# Fitting a nanobody to CheW

How does a protein get a grip on a surface of oily side chains and polar groups, spread over helices and loops? Covering the nonpolar parts is favorable, but any polar group buried along the way loses its water and needs a new partner. That is the problem posed by our site on the chemotaxis protein CheW from Thiofilum.

Here is the target, which may be one domain of the protein: MSVETASANVVSSTTPLTQFYYQVGTHALLLEPDTLAEVLMQVSHSPLPFPPNWCKGLVAVRGDFYPLVDMHYILYGQTSTLQNPKLLWLKPAHSSAIVITCDSYPKALKFDNSPTPSTHDAPLPSWIHGVIHYNDKTLLLADHQTLIQRLMQATHL

And here is the starting binder, a nanobody of 123 residues: QVQLQESGGGLVQAGGSLRLTCALSERIFDFLAVGWFRQPPGKEREFVASLVIVVSNTHYTDSVKGRFTISRDNAENTLYLQMNSLKTEDTAVYYCAAKPLGSLPGGDDYDYWGQGTQVTVSS

A model of the two together, with the target as the first chain:
């Protein structure tokens, strides 16, 4: 697995595709190319009264507050017990931002060709476009905009 | 409003099989999890099986492992419980339940429930 640094002098008809993923338990979620992501360091969260089951509270990022989404709950239906989860601020192009929990810092994954996700192997929720099996990982092609819409619509936040 | 309707219950002899069906009024893959619970005569309702939609992980109570299988059909928008090698202690009213992706106020484990279907296992 490698990270390709962009260069102004690189001209290629077969430029390798580099995508970032974050780990949640035994699954990984691929970030959409147009979703901004930022690792948050040394950030605490504030509790909410009567929060939705997926919400661990609010996180302040540069003067704004964002809901903290428990991605273990989202994937596995169980609240995470990780002692030191990593926090990732995510901003899809046309959506409000959220902060999510994950197991480790995001990693780059380099593909020789654009991977073809399998949407026929298993039924998937609307916020997952497909599944890629790469080396011993199951990679979920996430649509974080749709996930955020569903979370906010249901909670009236 | 989300509605769940169980069917497939009935009388069966020990060692027999039944398949319970739960029809959902909303798309099954829009839920976080779906599951089956049961209430034996004179006892409190207890967990039987669950399926987490995204990862398709299943969980079973110990007494049904290897005998019961939870599954779904997204095209038919249904949840199933295949019950094999039935025992008299499996006699209960069986309920299907769903946990939405966004929770209702109060944060309950499962927000939507069916009315139940009776399963009676005779010796």
């Amino acid at each position: 697995m490698s990270v390709e640094t962009a260069s102004a002098n690189v001209v290629s008809s077969t430029t390798p595709l580099t995508q970032f993923y974050y780990q949640v338990g035994t699954h990984a979620l691929l970030l959409e190319p147009d979703t901004l992501a930022e690792v948050l360091m040394q950030v605490s969260h504030s509790p909410l009264p009567f929060p939705p089951n997926w919400c661990k509270g609010l996180v302040a990022v540069r003067g704004d507050f964002y809901p903290l989404v428990d991605m273990h709950y989202i994937l596995y239906g169980q609240t995470s017990t990780l002692q030191n989860p990593k926090l990732l601020w995510l901003k899809p192009a046309h959506s409000s931002a959220i902060v999510i929990t994950c197991d480790s810092y995001p990693k780059a994954l380099k593909f020789d060709n654009s991977p073809t996700p399998s949407t026929h192997d298993a039924p998937l929720p609307s916020w997952i476009h497909g599944v890629i099996h790469y080396n011993d990982k199951t990679l979920l092609l996430a649509d974080h905009q749709t996930l955020i819409q569903r979370l906010m619509q249901a909670t009236h936040l | 409003q989300v509605q769940l309707q169980e069917s497939g219950g009935g009388l069966v002899q020990a060692g027999g099989s039944l398949r319970l069906t739960c029809a959902l009024s909303e798309r099954i893959f829009d839920f976080l999890a779906v599951g089956w619970f049961r209430q034996p005569p004179g006892k409190e309702r207890e967990f039987v099986a669950s399926l987490v939609i995204v990862v398709s992980n299943t969980h079973y109570t110990d007494s049904v492992k290897g005998r019961f299988t939870i599954s779904r059909d997204n095209a038919e928008n249904t949840l199933y419980l295949q019950m094999n090698s039935l025992k008299t202690e499996d006699t209960a009213v069986y309920y299907c339940a769903a946990k939405p992706l966004g929770s209702l106020p109060g944060g309950d484990d499962y927000d939507y429930w069916g009315q139940g279907t009776q399963v009676t296992v005779s010796s």

Every structure here is computed, and effects on binding are judged by a model rather than measured. Numbering runs sequentially along each chain, without an antibody scheme. All mutations are in the binder, and each mutant is compared with the reference, the best design so far. We begin with the starting nanobody, which the model cannot place confidently on CheW.

## 1. L32H and G102I

With L32H in CDR1 and G102I in CDR3, the mutant ranks lower. One position turns polar and the other gains a branched side chain, but neither design has a reliable pose, so contacts cannot tell us why. We keep the starting sequence.

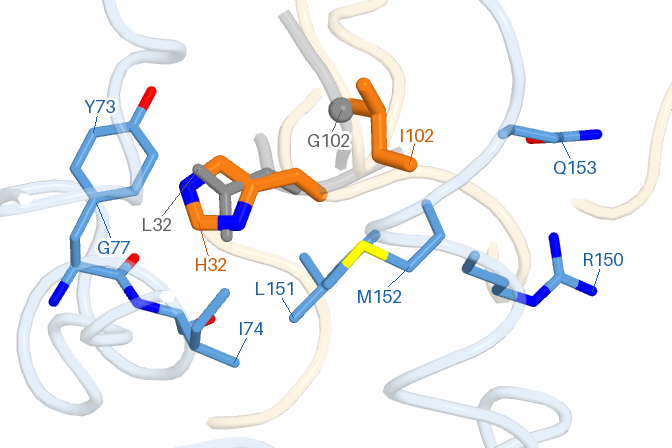
L32H and G102I with target Y73, I74, R150 and L151; in these close-ups old side chains are gray, new ones orange and target residues blue. Here and below, any dashes link polar atoms that lie close in one sampled model; the text follows the consensus of the predictions, so the two can differ.

## 2. F29S and D109E

Next come F29S in CDR1 and D109E in CDR3, and this mutant ranks far higher. A confident pose appears, with S29 brushing the target's P123, L124 and P125, while E109 makes no lasting contact. Perhaps a small serine lets CDR1 approach that loop more easily than phenylalanine does, though we cannot separate the mutations. Both enter the new reference.

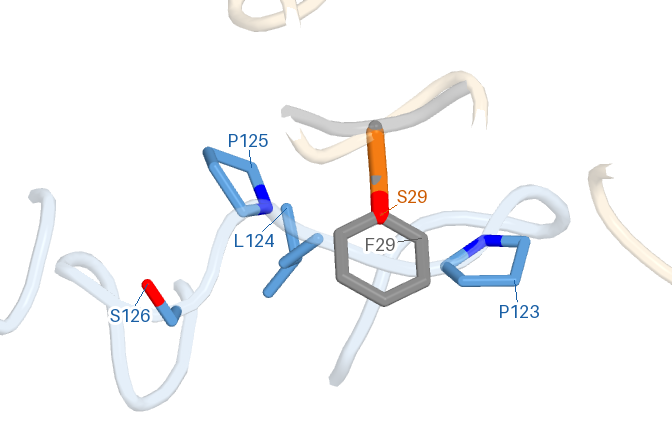
F29S beside target P123, L124, P125 and S126.

## 3. V55T and S103A

Combining V55T in CDR2 with S103A in CDR3 lowers the ranking. V55 packs against the target's H27, L75 and Y76; threonine, similar in shape but more polar, keeps H27 and Y76 and loses L75. S103 only grazes target P52, and alanine adds faint contacts with N53, W54 and A154.

Elsewhere, binder D30 gains a hydrogen bond to target S126 and a salt bridge to R150. Binder V54 picks up target P125, while binder E76 leaves P123. This mixed exchange identifies no single cause, and the reference stands.

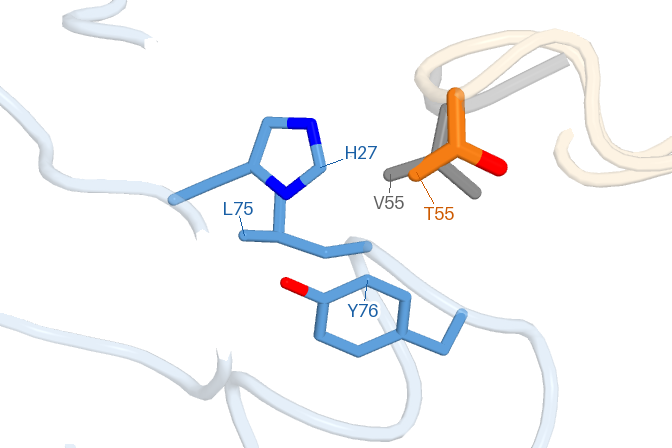
V55T with target H27, L75 and Y76.

## 4. L101G and Y112I

Two CDR3 mutations, L101G and Y112I, give a mutant that ranks much lower. In the reference, L101 nestles against the target's I74, L147, R150 and L151, whereas Y112 has no stable contact. The mutant cannot be placed reliably. Glycine removes the whole leucine side chain from a largely oily patch, which makes it the likelier cause.

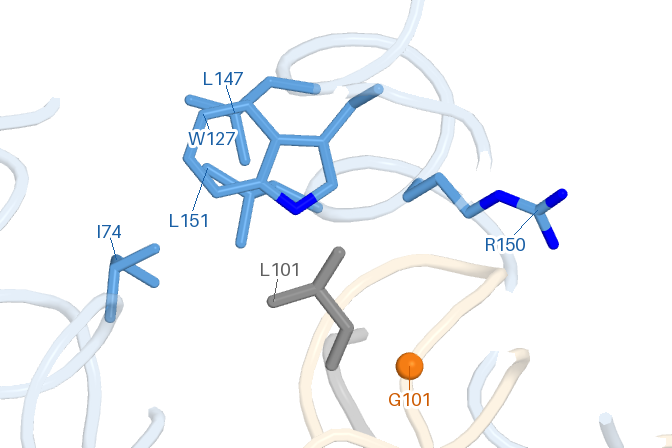
L101G, laid onto the reference pose, with target I74, L147, R150 and L151.

## 5. S103W and E109R

What about S103W and E109R, both in CDR3? The mutant ranks lower. Where serine hardly reaches the target, tryptophan lies against its L48, P52, W54 and M152, and forms a backbone-to-backbone hydrogen bond with Q153. R109, like the glutamate, finds no steady partner. Binder D30 pairs with target R150, and binder L101 loses I74. The contacts do not explain the drop, but they show that a fuller interface need not rank higher.

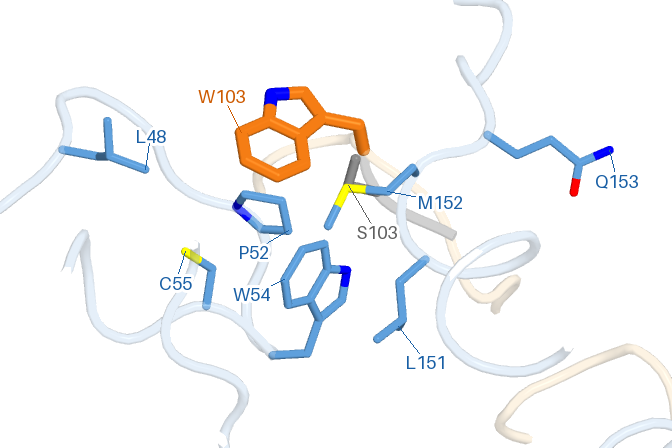
S103W with target L48, P52, W54, M152 and Q153.

## 6. V52Y and L101Q

The ranking falls sharply with V52Y in CDR2 and L101Q in CDR3. V52 rests on the target's Y76 and L101 on the patch around L151, but the mutant has no dependable pose. Tyrosine may be too bulky for the valine's place, and glutamine brings an amide to a nonpolar surface. Either could be responsible.

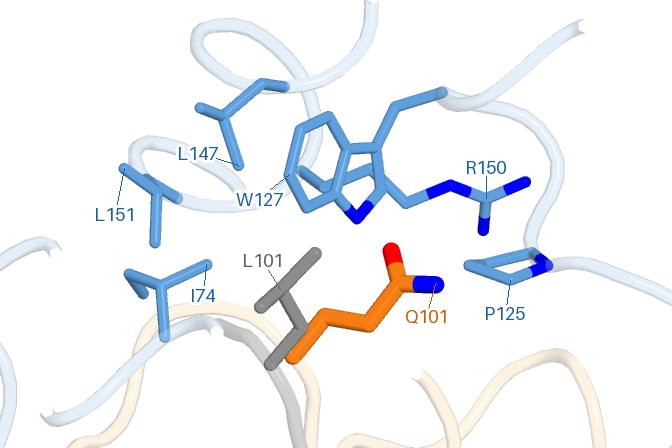
L101Q, overlaid on the reference pose, with target I74, L147, R150 and L151.

## 7. S103T and L104V

With the neighboring CDR3 mutations S103T and L104V, the mutant ranks about level. T103 hydrogen-bonds to the target's N53, where serine only skims P52. V104 lightly touches target L157, where leucine has no regular contact. The salt bridge from binder D30 to target R150 returns, again without an improvement. These conservative changes seem tolerated, but we do not carry them forward.

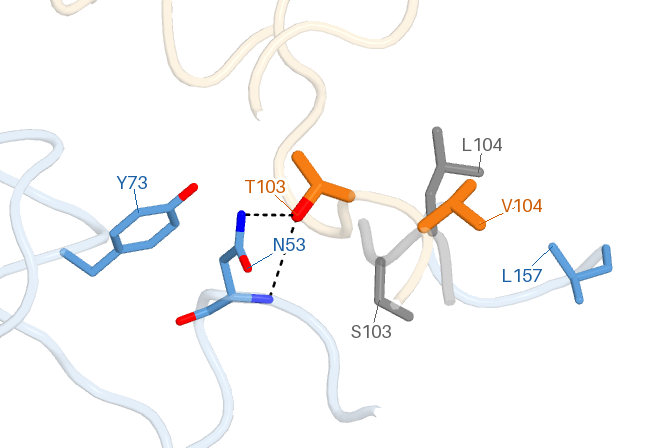
S103T and L104V, with the old binder laid onto the new pose, near target N53, Y73 and L157.

## 8. K99L and G106F

K99L and G106F, also in CDR3, rank far lower together. In the reference, K99 just reaches the target's Y73 and G77, and G106 makes no steady contact. Such slight contacts do not explain why the pose is lost. Possibly the loop's shape depends on lysine's charge or glycine's backbone freedom.

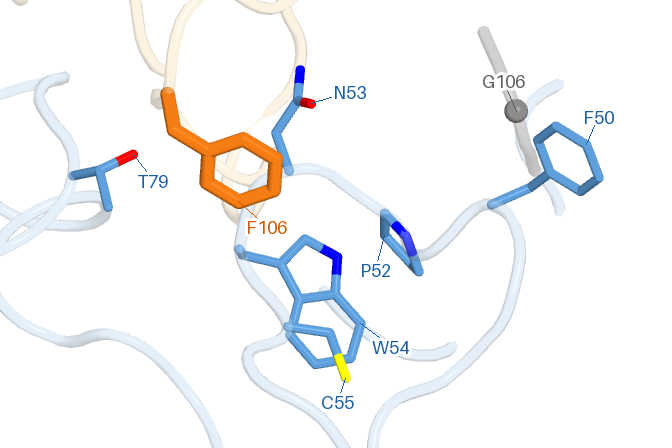
G106F, superimposed on the reference pose, with target F50, P52, N53 and W54.

## 9. K99V and L104Q

Pairing K99V with L104Q brings a steep drop in rank. The model again offers no reliable pose, although K99 barely meets the target and L104 has no consistent partner. Both mutants that replace lysine with a nonpolar residue fare badly, which suggests that K99 matters, though each carries a second mutation.

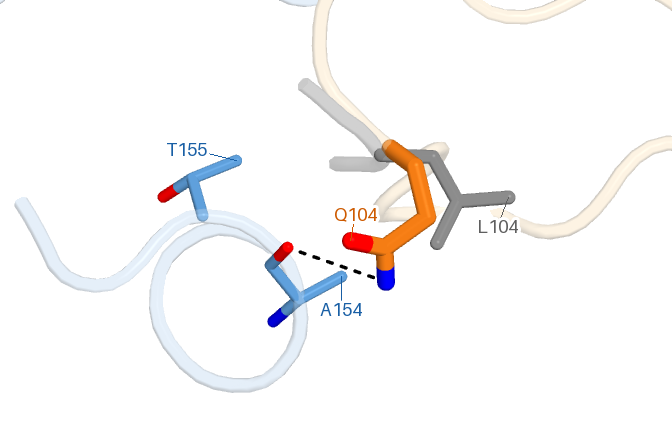
L104Q near target A154 and T155.

## 10. I53R and H59V

In CDR2, I53R with H59V ranks much lower. I53 makes glancing contact with the target's P125, H59 has no stable contact, and the mutant cannot be confidently positioned. A long, charged arginine may suit a proline surface poorly, but we cannot exclude a role for the histidine.

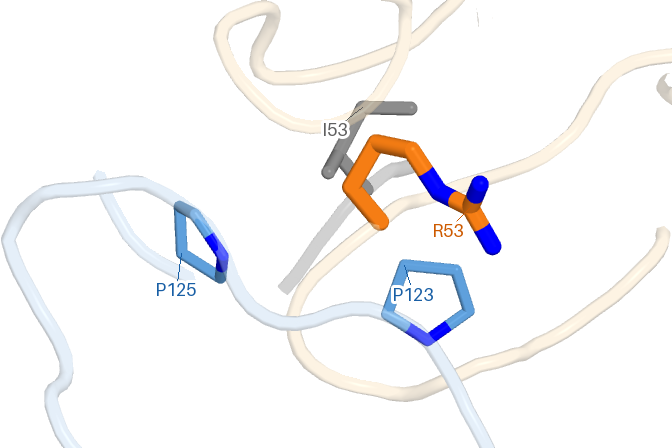
I53R beside target P123 and P125.

## 11. L32F and V55T

Now take L32F in CDR1 with V55T in CDR2: the mutant ranks far higher. F32 packs on the same target residues as leucine, Y73 and I74, and its broad ring may cover them better. T55 retains valine's contacts with target H27, L75 and Y76 and adds a hydrogen bond to the L75 backbone. Threonine can do both because it carries a methyl and a hydroxyl.

The surroundings adjust too. Binder N57 hydrogen-bonds to the target's Y76 backbone, and binder S29 settles onto P123. Binder V54 trades target I128 for P125, and L101 lets go of I74.

Remember that V55T ranks lower alongside S103A, where that bond to L75 is absent. Its effect may depend on context, or F32 may supply the gain. The pair becomes our reference.

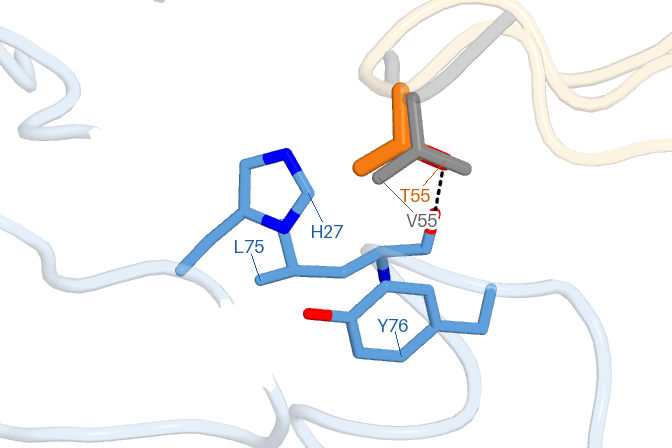
V55T alongside target H27, L75 and Y76.

## 12. G102P and S103A

Against this reference, G102P and S103A in CDR3 rank far lower. G102 lies lightly along the target's W54, R150, L151 and Q153 to T155, with S103 grazing P52. No trustworthy pose survives. Proline adds a ring and restricts the backbone, so it may not fit where glycine passes close to the target.

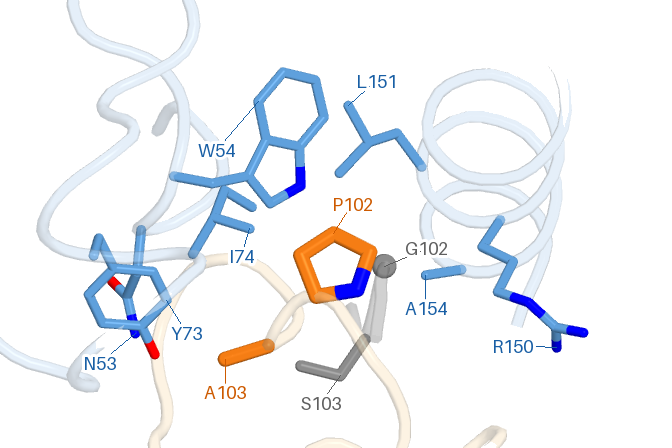
G102P and S103A with target N53, W54, R150, L151 and A154.

## 13. P100L and G102P

Moving the CDR3 proline, through P100L and G102P, sends the ranking far down. The reference has P100 against the target's L157 and G102 near L151; the mutant has no confident placement. Removing one backbone restraint and adding another probably reshapes the loop around binder L101.

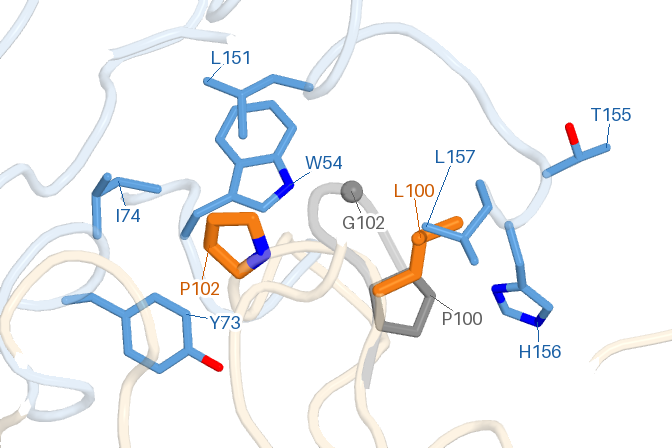
G102P and P100L, laid onto the reference pose, with target W54, L151, T155 and L157.

## 14. V52Q and L101T

A mutant carrying V52Q in CDR2 and L101T in CDR3 ranks much lower. V52 normally packs on the target's Y76, and L101 on R150 and L151. Both nonpolar side chains become polar, and the pose becomes uncertain. As with glycine and glutamine at 101, the loss of leucine's hydrocarbon surface is a plausible cause.

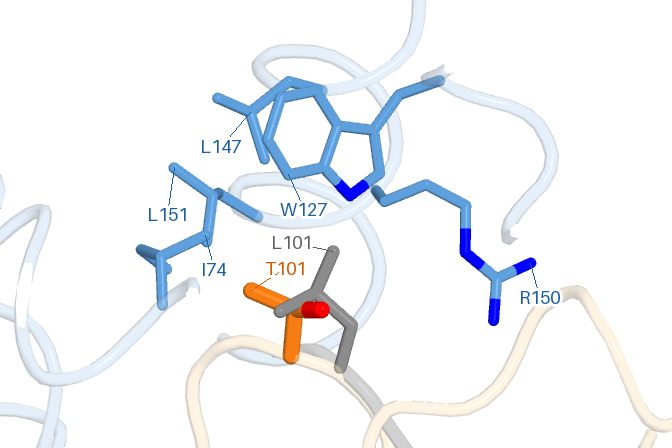
L101T with target I74, L147, R150 and L151.

## 15. V52Q and G102P

When V52Q accompanies G102P, the rank is again far lower. Without a credible pose, we can confirm neither the contact from position 52 to target Y76 nor the close approach of 102 to L151. Both mutations have appeared in other low-ranking pairs, so the blame stays unresolved.

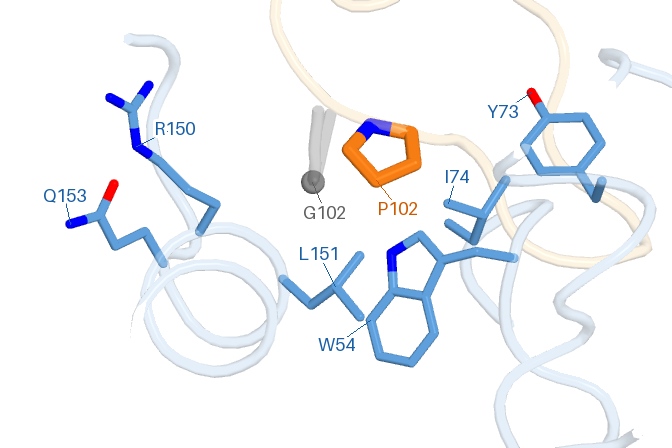
G102P, overlaid on the reference pose, with target W54, R150, L151 and Q153.

## 16. L101T and G102P

Together, L101T and G102P rank far below the reference. The original leucine and glycine both meet the target's R150 and L151, while the mutant has no reliable placement. Binder V52 is intact here, so altering this short stretch of CDR3 is enough to produce a large drop.

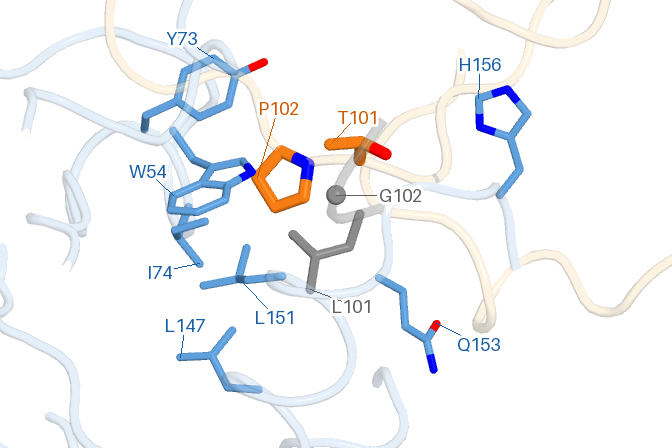
G102P and L101T, superimposed on the reference pose, with target W54, I74, L147 and L151.

## 17. V52Q and S103A

V52Q with S103A also ranks much lower. V52 packs on target Y76 and S103 scarcely touches P52, and the mutant loses the pose. The earlier reference keeps its pose when S103A comes with V55T, so suspicion falls mainly on the glutamine, a longer, polar group against an aromatic ring.

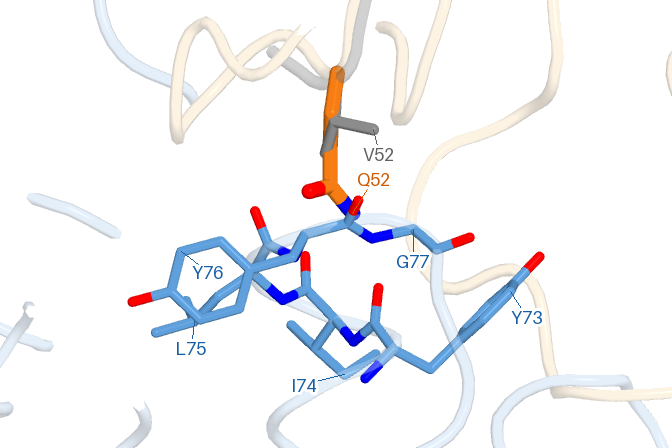
V52Q, laid onto the reference pose, with target Y73, L75 and Y76.

## 18. V52Q and V54A

Within CDR2, V52Q and V54A produce a large fall in rank. V54 sits against the target's L75, P125 and W127, and V52 against Y76. The mutant cannot be placed with confidence. Alanine probably covers too little of that hydrophobic cluster, although glutamine alone might explain the result.

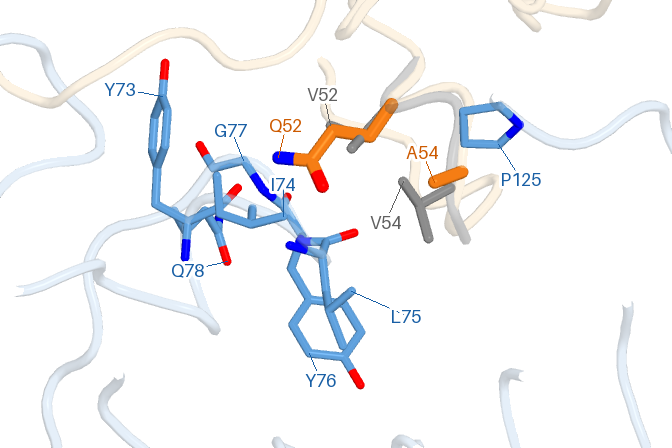
V54A and V52Q, overlaid on the reference pose, with target L75, Y76 and P125.

## What this target wants

The best design is mutant 11, carrying F29S, L32F, V55T and D109E. It ranks far higher than the start, with a moderately confident predicted interface.

Its sequence is: QVQLQESGGGLVQAGGSLRLTCALSERISDFFAVGWFRQPPGKEREFVASLVIVTSNTHYTDSVKGRFTISRDNAENTLYLQMNSLKTEDTAVYYCAAKPLGSLPGGDEYDYWGQGTQVTVSS

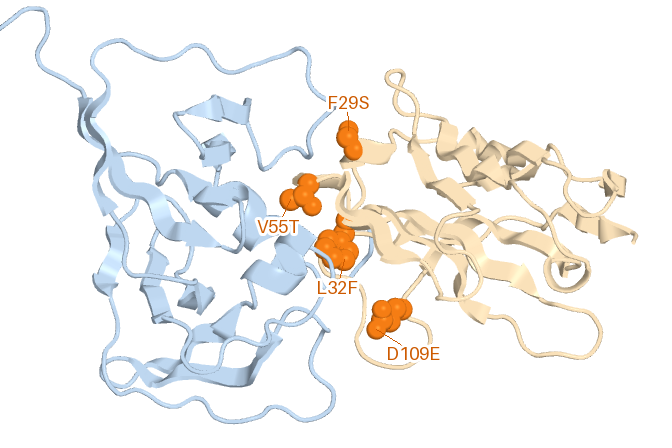
The final complex, with the target pale blue, the binder pale orange and side chains that differ from the start as orange spheres.

The predictions favor nonpolar packing edged with hydrogen bonds. On the target's Y73 to Y76 stretch, that means an aromatic F32, a compact V52, and T55 and N57 bonding to the backbone. In this design, binder K99 hydrogen-bonds to target Y73, and H59 to Q78 and the Y76 backbone.

At the target's P123 to W127 loop, they favor a small S29 and hydrophobic I53 and V54, supported by the binder's framework R72 and E76. Toward the target's C-terminus, binder L101 covers R150 and L151 with a flexible G102 beside it, while binder F31 and P100 meet L157, and Y112 meets H156.

Because mutations come in pairs, these preferences remain inferences. The predictions argue against polar or bulky replacements at binder 52, smaller or polar ones at 101, proline at 102 and nonpolar residues at 99. They show no reward for extra contacts at 103, and favor keeping the leucine and valines that cover CheW's hydrophobic patches.